Side-chain preferences of a minibinder against a viral thioredoxin

The site on this viral thioredoxin poses a problem of mixed chemistry. Exposed hydrophobic side chains lie among amides and charged groups, so a binder has to cover the greasy patches without stranding the polar groups beside them. Here a 70-residue helical minibinder is mutated at one or two positions at a time, and each mutant is compared with the incumbent, the best design up to that point. All structures and all effects on binding are computational judgements of a predicted interface, not measurements.

Target sequence: MYYKFKNEETIQEFNKSNINSEANHKISKIIGNSIFKVKKMDVRGQIVDIEGTNLNETLHPIFNGDEVSEFLEEVTFLESEKSDNHVINSVKNELLVMRQRLLDQTFRIDELLNKMENM

Starting binder sequence: SDPLEAAQLVAEKQKAKGPGYQFTEEEVAEIVIDFYRKNNPDSEQYKEALKEPSMSARYYANEAKYLLRQ

Co-folded model of the target and the binder:
Amino acid sequence: MYYKFKNEETIQEFNKSNINSEANHKISKIIGNSIFKVKKMDVRGQIVDIEGTNLNETLHPIFNGDEVSEFLEEVTFLESEKSDNHVINSVKNELLVMRQRLLDQTFRIDELLNKMENM
Amino acid sequence: SDPLEAAQLVAEKQKAKGPGYQFTEEEVAEIVIDFYRKNNPDSEQYKEALKEPSMSARYYANEAKYLLRQ
């Protein structure tokens, strides 16, 4: 089964909708507006594993039943291929996360160097 | 089971507060930690609740919400 966020506006609503907004930001940062493959859904309609992510290691579930119903829509296999390869989008999302981590480290290094110059 | 009973306790306390009240993460984490401290302090669930209270609270809040709909 393949899913995506309904639109970019619903991503913002999703980020604000949970008791733990940090968890939802982690999810949306990795998934973004890409089509993703559900590896496992439970009997309550909760998404518990997504192919190509490690979200299931800490998030139980990844999306609850309300979140699936409110913020996501199911897409056909044909639509997933038309979106220019969901595998490429998953890799792109991982690379964007890695780039942000490197930028944060670079910013931290610059802060420390600036502090040394102002001693 | 202990996870079900902990979620039921969260749901019961939520119901007692009323439909408009929403617990914070800290409130849910406290309920869960207190439950396990009293009922099964040697459990892996208690260790997880102490180590990762934010994620534990998220899990039990979600389970409690489901139970309130039954």

In the starting model, helix 4 of the binder supplies most of the interface. Binder M55, R58, Y59 and A61 rest on a surface that includes target I19, A23, L59 and H60. Binder E63 forms a salt bridge with target R44, and binder K65 and R69 pair with target D66. From helix 2, binder E25 hydrogen-bonds to target N20 and binder V28 lies against target I19. Every mutation below is in the binder.

1. In silico, E25→Q with M55→F should raise affinity for the target. In helix 4, M55 lay against target A23 and L59, whereas F55 keeps A23 and reaches target K26, I27, L55 and T58. A broad, rigid ring plausibly suits this largely nonpolar patch better than a thin, flexible chain. In helix 2, Q25 hydrogen-bonds to the backbone of target E22, where E25 had engaged N20. The pose also shifts. Binder R58 gives up target N20 and the P61 backbone for a hydrogen bond to N24 and a salt bridge with E67, binder E48 meets target L59, and binder N62 lets go of target Q46. The credit cannot be divided between the mutations, and both pass into the new incumbent.

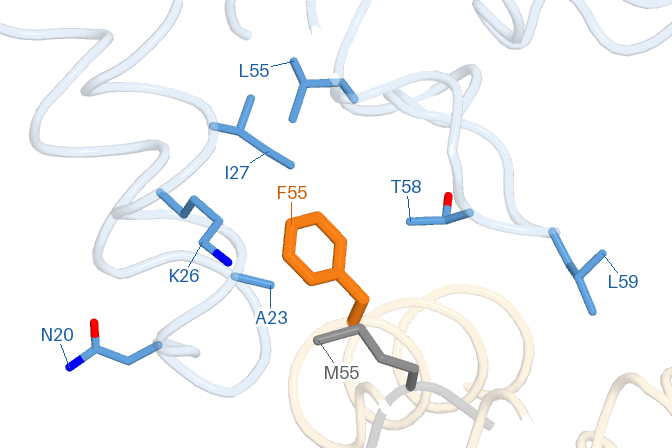
M55→F beside target A23, K26, I27, L55, T58 and L59, with the old side chain in gray, the new one in orange and target residues in blue. These views use one predicted model apiece and draw its polar contacts as dashes; the text counts only contacts that most of the models share.

2. The A57→K, E63→H mutant is predicted to bind the target far worse, and it cannot be placed reliably. Both positions are in helix 4, where A57 only grazes target I19 and E63 pairs with target R44. A mostly neutral histidine is a poor substitute for a carboxylate next to arginine, and lysine brings length and charge near a hydrophobic residue. Either could be responsible, and neither is kept.

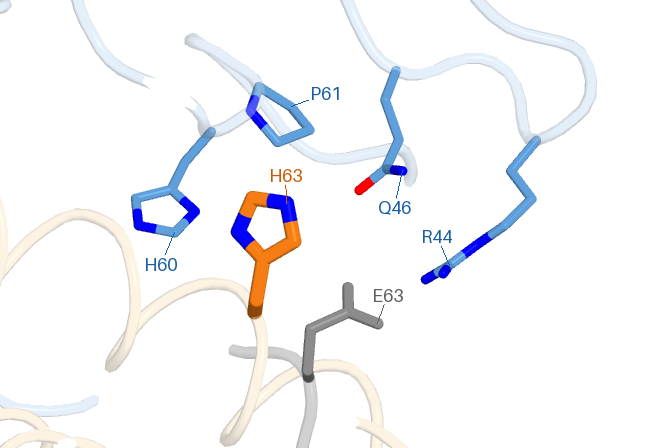
E63→H laid onto the incumbent's pose, with target R44, Q46, H60 and P61.

3. Model output for F23→L: severely impaired binding to the target. This loop residue makes only glancing contact with target I19, before and after, although binder Q25 loses its hydrogen bond to the target E22 backbone. The direct contacts do not explain so large an effect. The ring may help to shape the binder's own loop, and F23 stays.

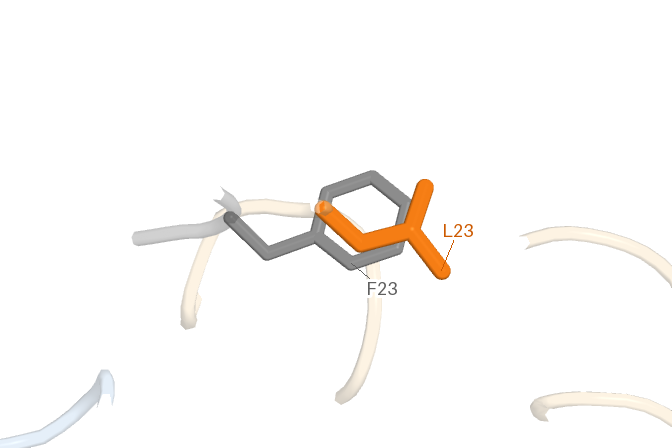
F23→L, with no target residue close enough to be drawn.

4. In silico, E52→K with Y60→F should sharply lower affinity for the target, and no dependable binding mode emerges. Loop residue E52 lies at the edge of contact with target K26, so reversing its charge may turn a weak attraction into repulsion. Y60 in helix 4 rests on target H60, and phenylalanine keeps the ring while dropping the hydroxyl. The two effects are not separated, and the incumbent stands.

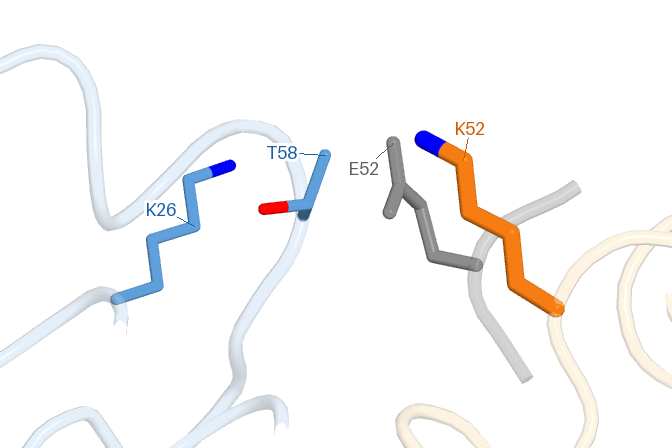
E52→K near target K26 and T58.

5. The Q25→L, Y59→V mutant is expected to bind the target much more weakly, with no trustworthy model of the complex. A leucine side chain cannot make the hydrogen bond that Q25 offers the target E22 backbone. Y59 in helix 4 covers target H60 and P61, whose rings are natural partners for an aromatic face, and valine is probably too short to do the same. Either loss might suffice, and the pair is discarded.

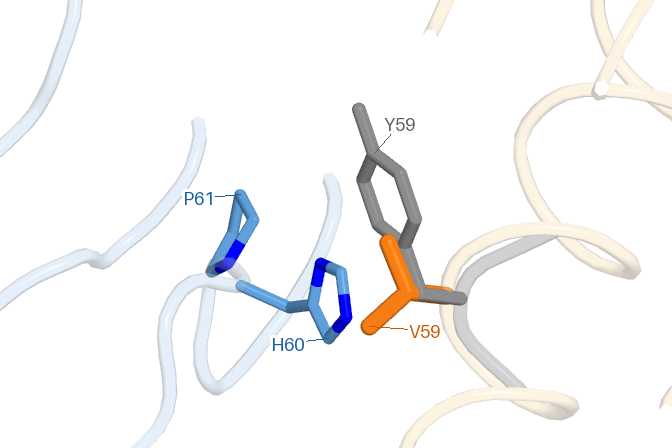
Y59→V laid onto the incumbent's pose, with target H60 and P61.

6. Model output for E63→W with K65→L: greatly impaired binding to the target, without a credible pose. Tryptophan replaces the acidic partner of target R44 with a bulky neutral ring. K65, which in the incumbent just brushes target N18, becomes a hydrophobic residue in polar surroundings. Loss of the salt bridge is a reasonable suspect, as in mutant 2, but it again comes with a second change. Neither mutation is retained.

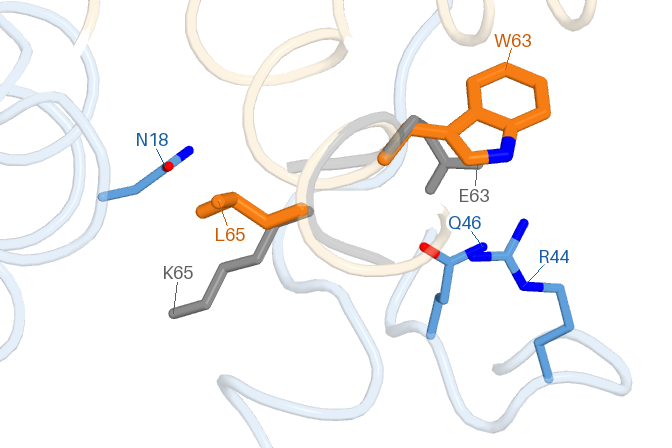
E63→W and K65→L laid onto the incumbent's pose, with target N18, R44 and Q46.

7. In silico, F23→Y should lower affinity for the target, though less drastically than leucine at the same position. Tyrosine, like phenylalanine, scarcely reaches target I19, so the contacts offer no explanation. The milder penalty would fit a loop position that prefers a ring but accommodates the added hydroxyl poorly. The incumbent is unchanged.

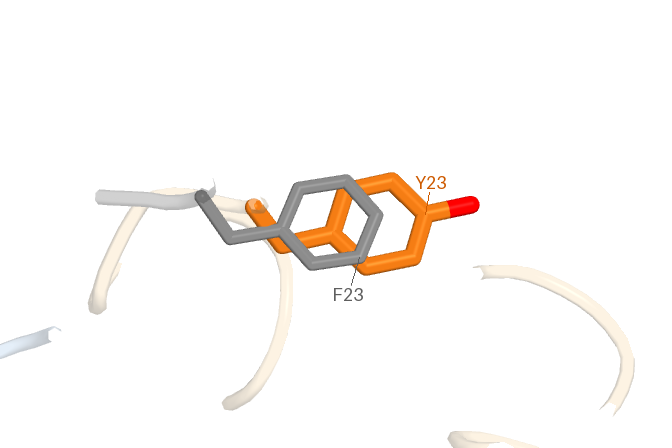
F23→Y, with no target residue near enough to appear.

8. The A57→V mutant is predicted to bind the target far worse, and its placement is uncertain. A57 makes only marginal contact with target I19, yet this lone mutation is enough to upset the model. Valine is bulkier than alanine and, being branched at the β-carbon, less at home in a helix. Together with the lysine of mutant 2, the result suggests that there is little spare room here, and A57 stays.

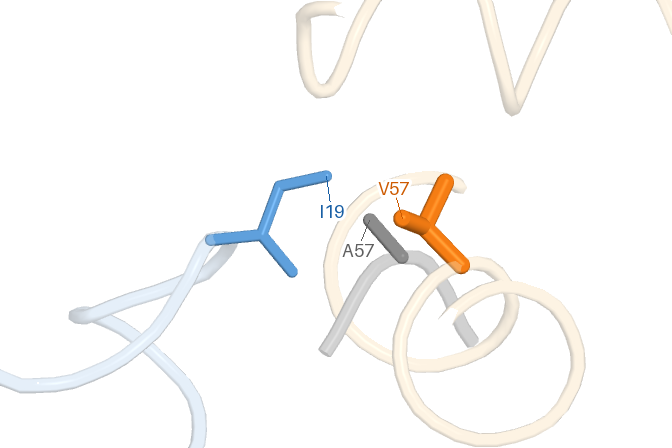
A57→V next to target I19.

9. Model output for R58→L: strongly impaired binding to the target, with no reliable docking. R58 in helix 4 lies along target A23 and I27, hydrogen-bonds to target N24 and the I62 backbone, and forms a salt bridge with target E67. Leucine could imitate the nonpolar stem of arginine but not its guanidinium group. The site therefore appears to need both reach and a charged hydrogen-bond donor, and R58 is retained.

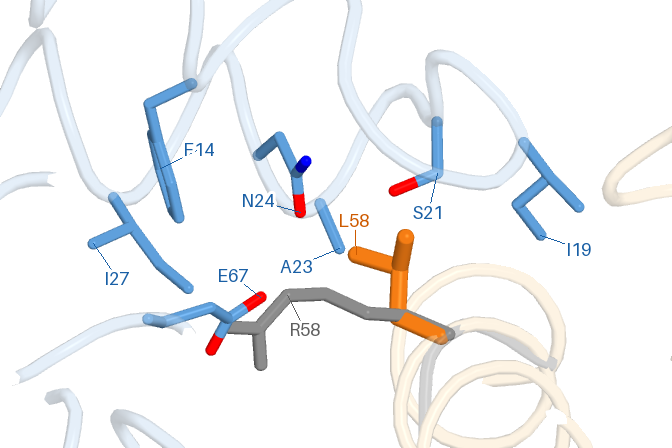
R58→L laid onto the incumbent's pose, with target F14, I19, S21, A23, N24, I27 and E67.

10. In silico, F23→W with Q25→E should raise affinity for the target. W23 remains at the fringe of target I19. E25, a return to the starting residue, keeps a hydrogen bond to the target E22 backbone and adds contact with target S21, while binder V28 settles against target I19 again. A larger ring may brace the loop and help to seat helix 2, which would agree with the poor showing of leucine, but the glutamate could equally account for the gain. Both mutations enter the incumbent.

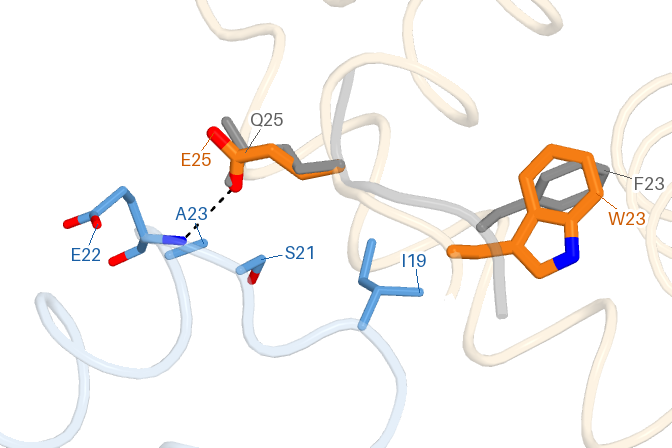
Q25→E and F23→W with target I19, S21, E22 and A23.

11. The A61→S, K65→E mutant is modelled as binding the target far worse. A61 in helix 4 sits against target I19 and hydrogen-bonds through its backbone to target N18, whereas S61 holds no stable contact. E65 places a negative charge close to target D66. The pose moves, and binder Q22, E25 and V28 lose their holds on target N18, E22 and I19, respectively. New contacts from binder F55 to target E22 and L59, and from binder R58 to the target P61 backbone, evidently do not compensate. Lost nonpolar contact and charge repulsion may both contribute, and neither mutation is kept.

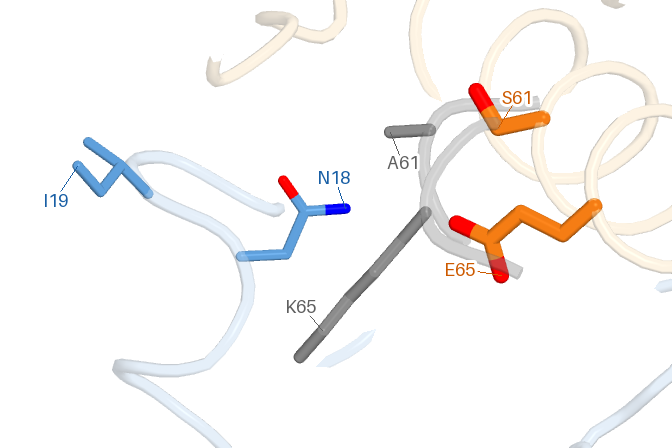
A61→S and K65→E with target N18 and I19.

12. Model output for S54→D with N62→Q: heavily impaired binding to the target, and no well-defined pose. Both are short polar residues of helix 4, with S54 hydrogen-bonded to the backbone of target A23 and N62 to target N18 and E67. Aspartate cannot donate a hydrogen bond as the serine hydroxyl can, and glutamine carries the amide one carbon farther out. Either could spoil a close fit, and the incumbent stands.

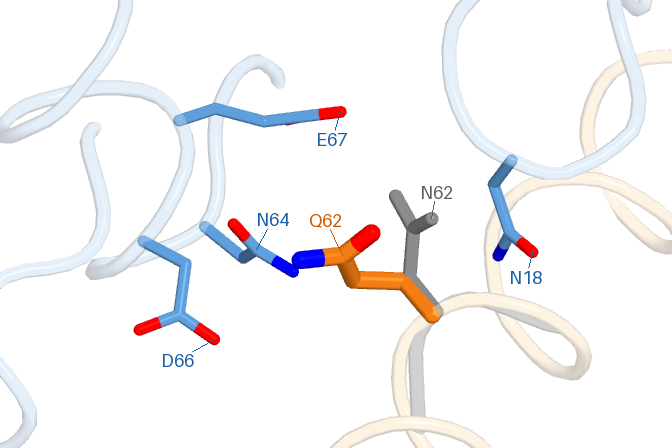
N62→Q laid onto the incumbent's pose, with target N18, N64, D66 and E67.

13. In silico, E48→I with N62→D should lower affinity for the target. I48 in helix 3 touches target L59, just as E48 did. D62 keeps the hydrogen bond to target N18 and finds N64, but it now presents a like charge to target E67, formerly a hydrogen-bond partner. Binder Q22 also loses the target N18 backbone, while binder R58 gains that of target P61. Repulsion from E67 is the likelier cause, although it is not isolated, and both mutations are dropped.

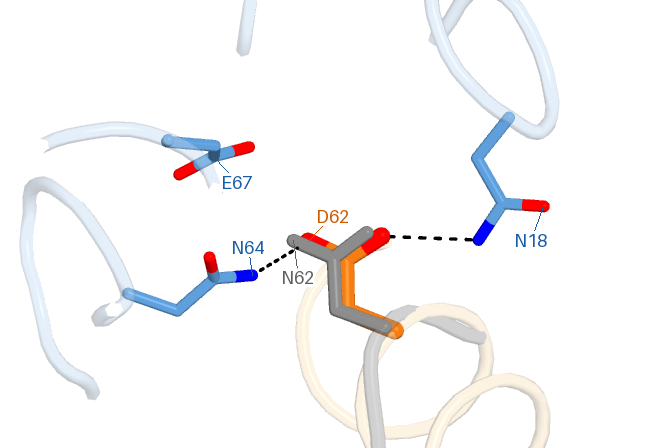
N62→D with target N18, N64 and E67.

14. The E63→L mutant is expected to bind the target much worse, and no convincing complex is obtained. Leucine suits a helix and is similar in size to glutamate, but it cannot form the salt bridge with target R44. Because the mutation comes alone, it supports the inference from mutants 2 and 6 that this position needs its negative charge. E63 stays.

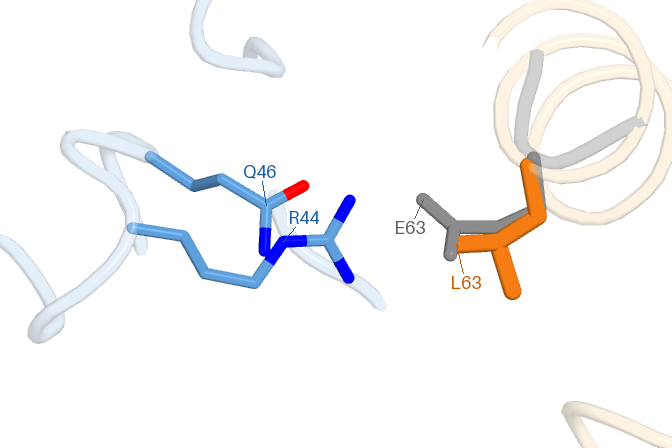
E63→L laid onto the incumbent's pose, with target R44 and Q46.

15. Model output for N62→Y: severely impaired binding to the target, with the pose left unresolved. Tyrosine is probably too large to sit where the asparagine amide links target N18 and E67. Along with the glutamine and aspartate mutants, this points to a requirement for a short, neutral, polar side chain. N62 is retained.

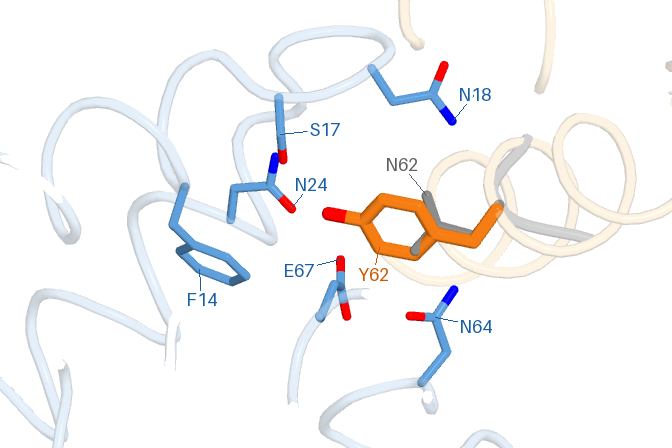
N62→Y laid onto the incumbent's pose, with target F14, S17, N18, N24, N64 and E67.

16. In silico, E44→D should leave affinity for the target essentially unaltered. This helix 3 residue only skims target L59 in either form. Shortening a peripheral side chain while preserving its charge appears to matter little, and the incumbent keeps E44.

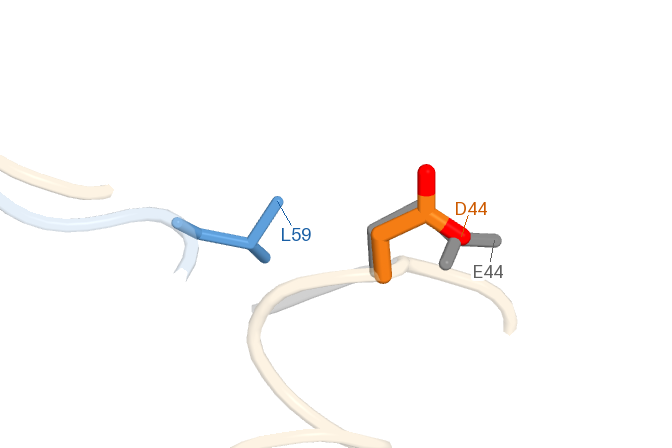
E44→D near target L59.

17. The E48→F mutant is predicted to bind the target better. E48 touched only target L59, whereas F48 spreads across target T58, L59 and H60, and binder Q45 now rests on L59 as well. The ring presumably covers this exposed loop more fully than glutamate can. Isoleucine in mutant 13 did not extend the contact, which suggests that a broad surface matters beyond hydrophobicity alone. The mutation is carried forward.

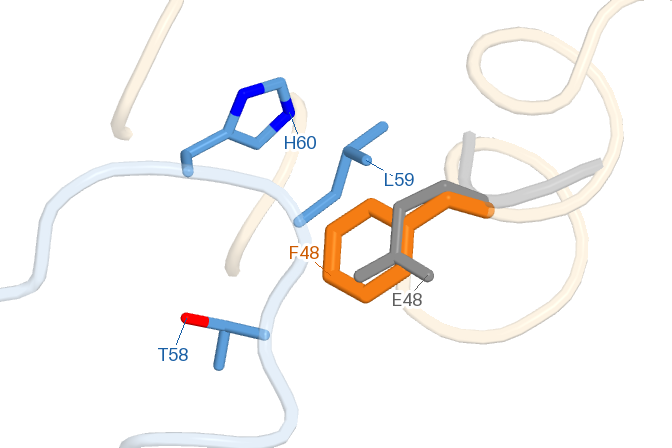
E48→F with target T58, L59 and H60.

Mutant 17 is the best design overall. It differs from the start by F23→W, E48→F and M55→F, with position 25 back at glutamate. Its interface is modelled with confidence, and its predicted binding is far better than that of the starting design.

Final binder sequence: SDPLEAAQLVAEKQKAKGPGYQWTEEEVAEIVIDFYRKNNPDSEQYKFALKEPSFSARYYANEAKYLLRQ

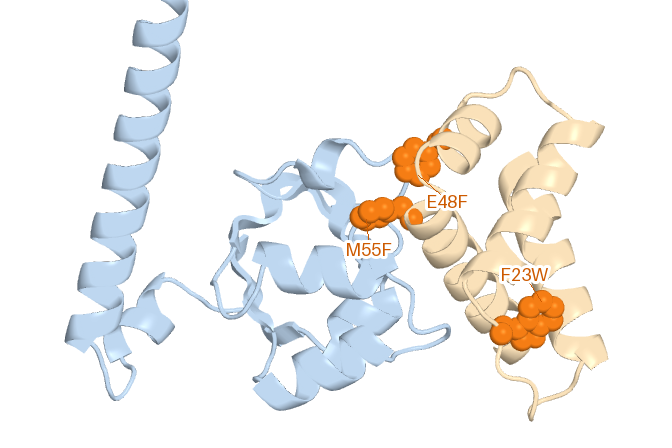
The final complex, with the target in pale blue, the binder in pale orange and the side chains that differ from the start as orange spheres.

Against this target, the predictions favor aromatic cover for the nonpolar surfaces: binder F48 over the target T58–H60 loop, F55 on the patch around target A23, I27 and L55, and Y59 and Y60 against target H60. Of these, only the benefit of F48 is shown in isolation. Near target I19, they favor small residues at binder 57 and 61, accompanied by V28. Binder 23 appears to prefer phenylalanine or tryptophan, for reasons its target contacts do not reveal.

The favored polar residues are closely matched to their partners. Binder R58 serves target N24 and E67, N62 links target N18 and E67, and E63 pairs with target R44, and a lone replacement at any of these positions is predicted to be very costly. Binder S54 and E25 hydrogen-bond to the target backbone around E22 and A23, and R69 pairs with target D66, though their individual contributions are untested. The predictions disfavor replacing R58 or E63 with hydrophobic residues, adding bulk at 57 or 62 and, on the weaker evidence of double mutants, placing acidic residues next to target D66 or E67.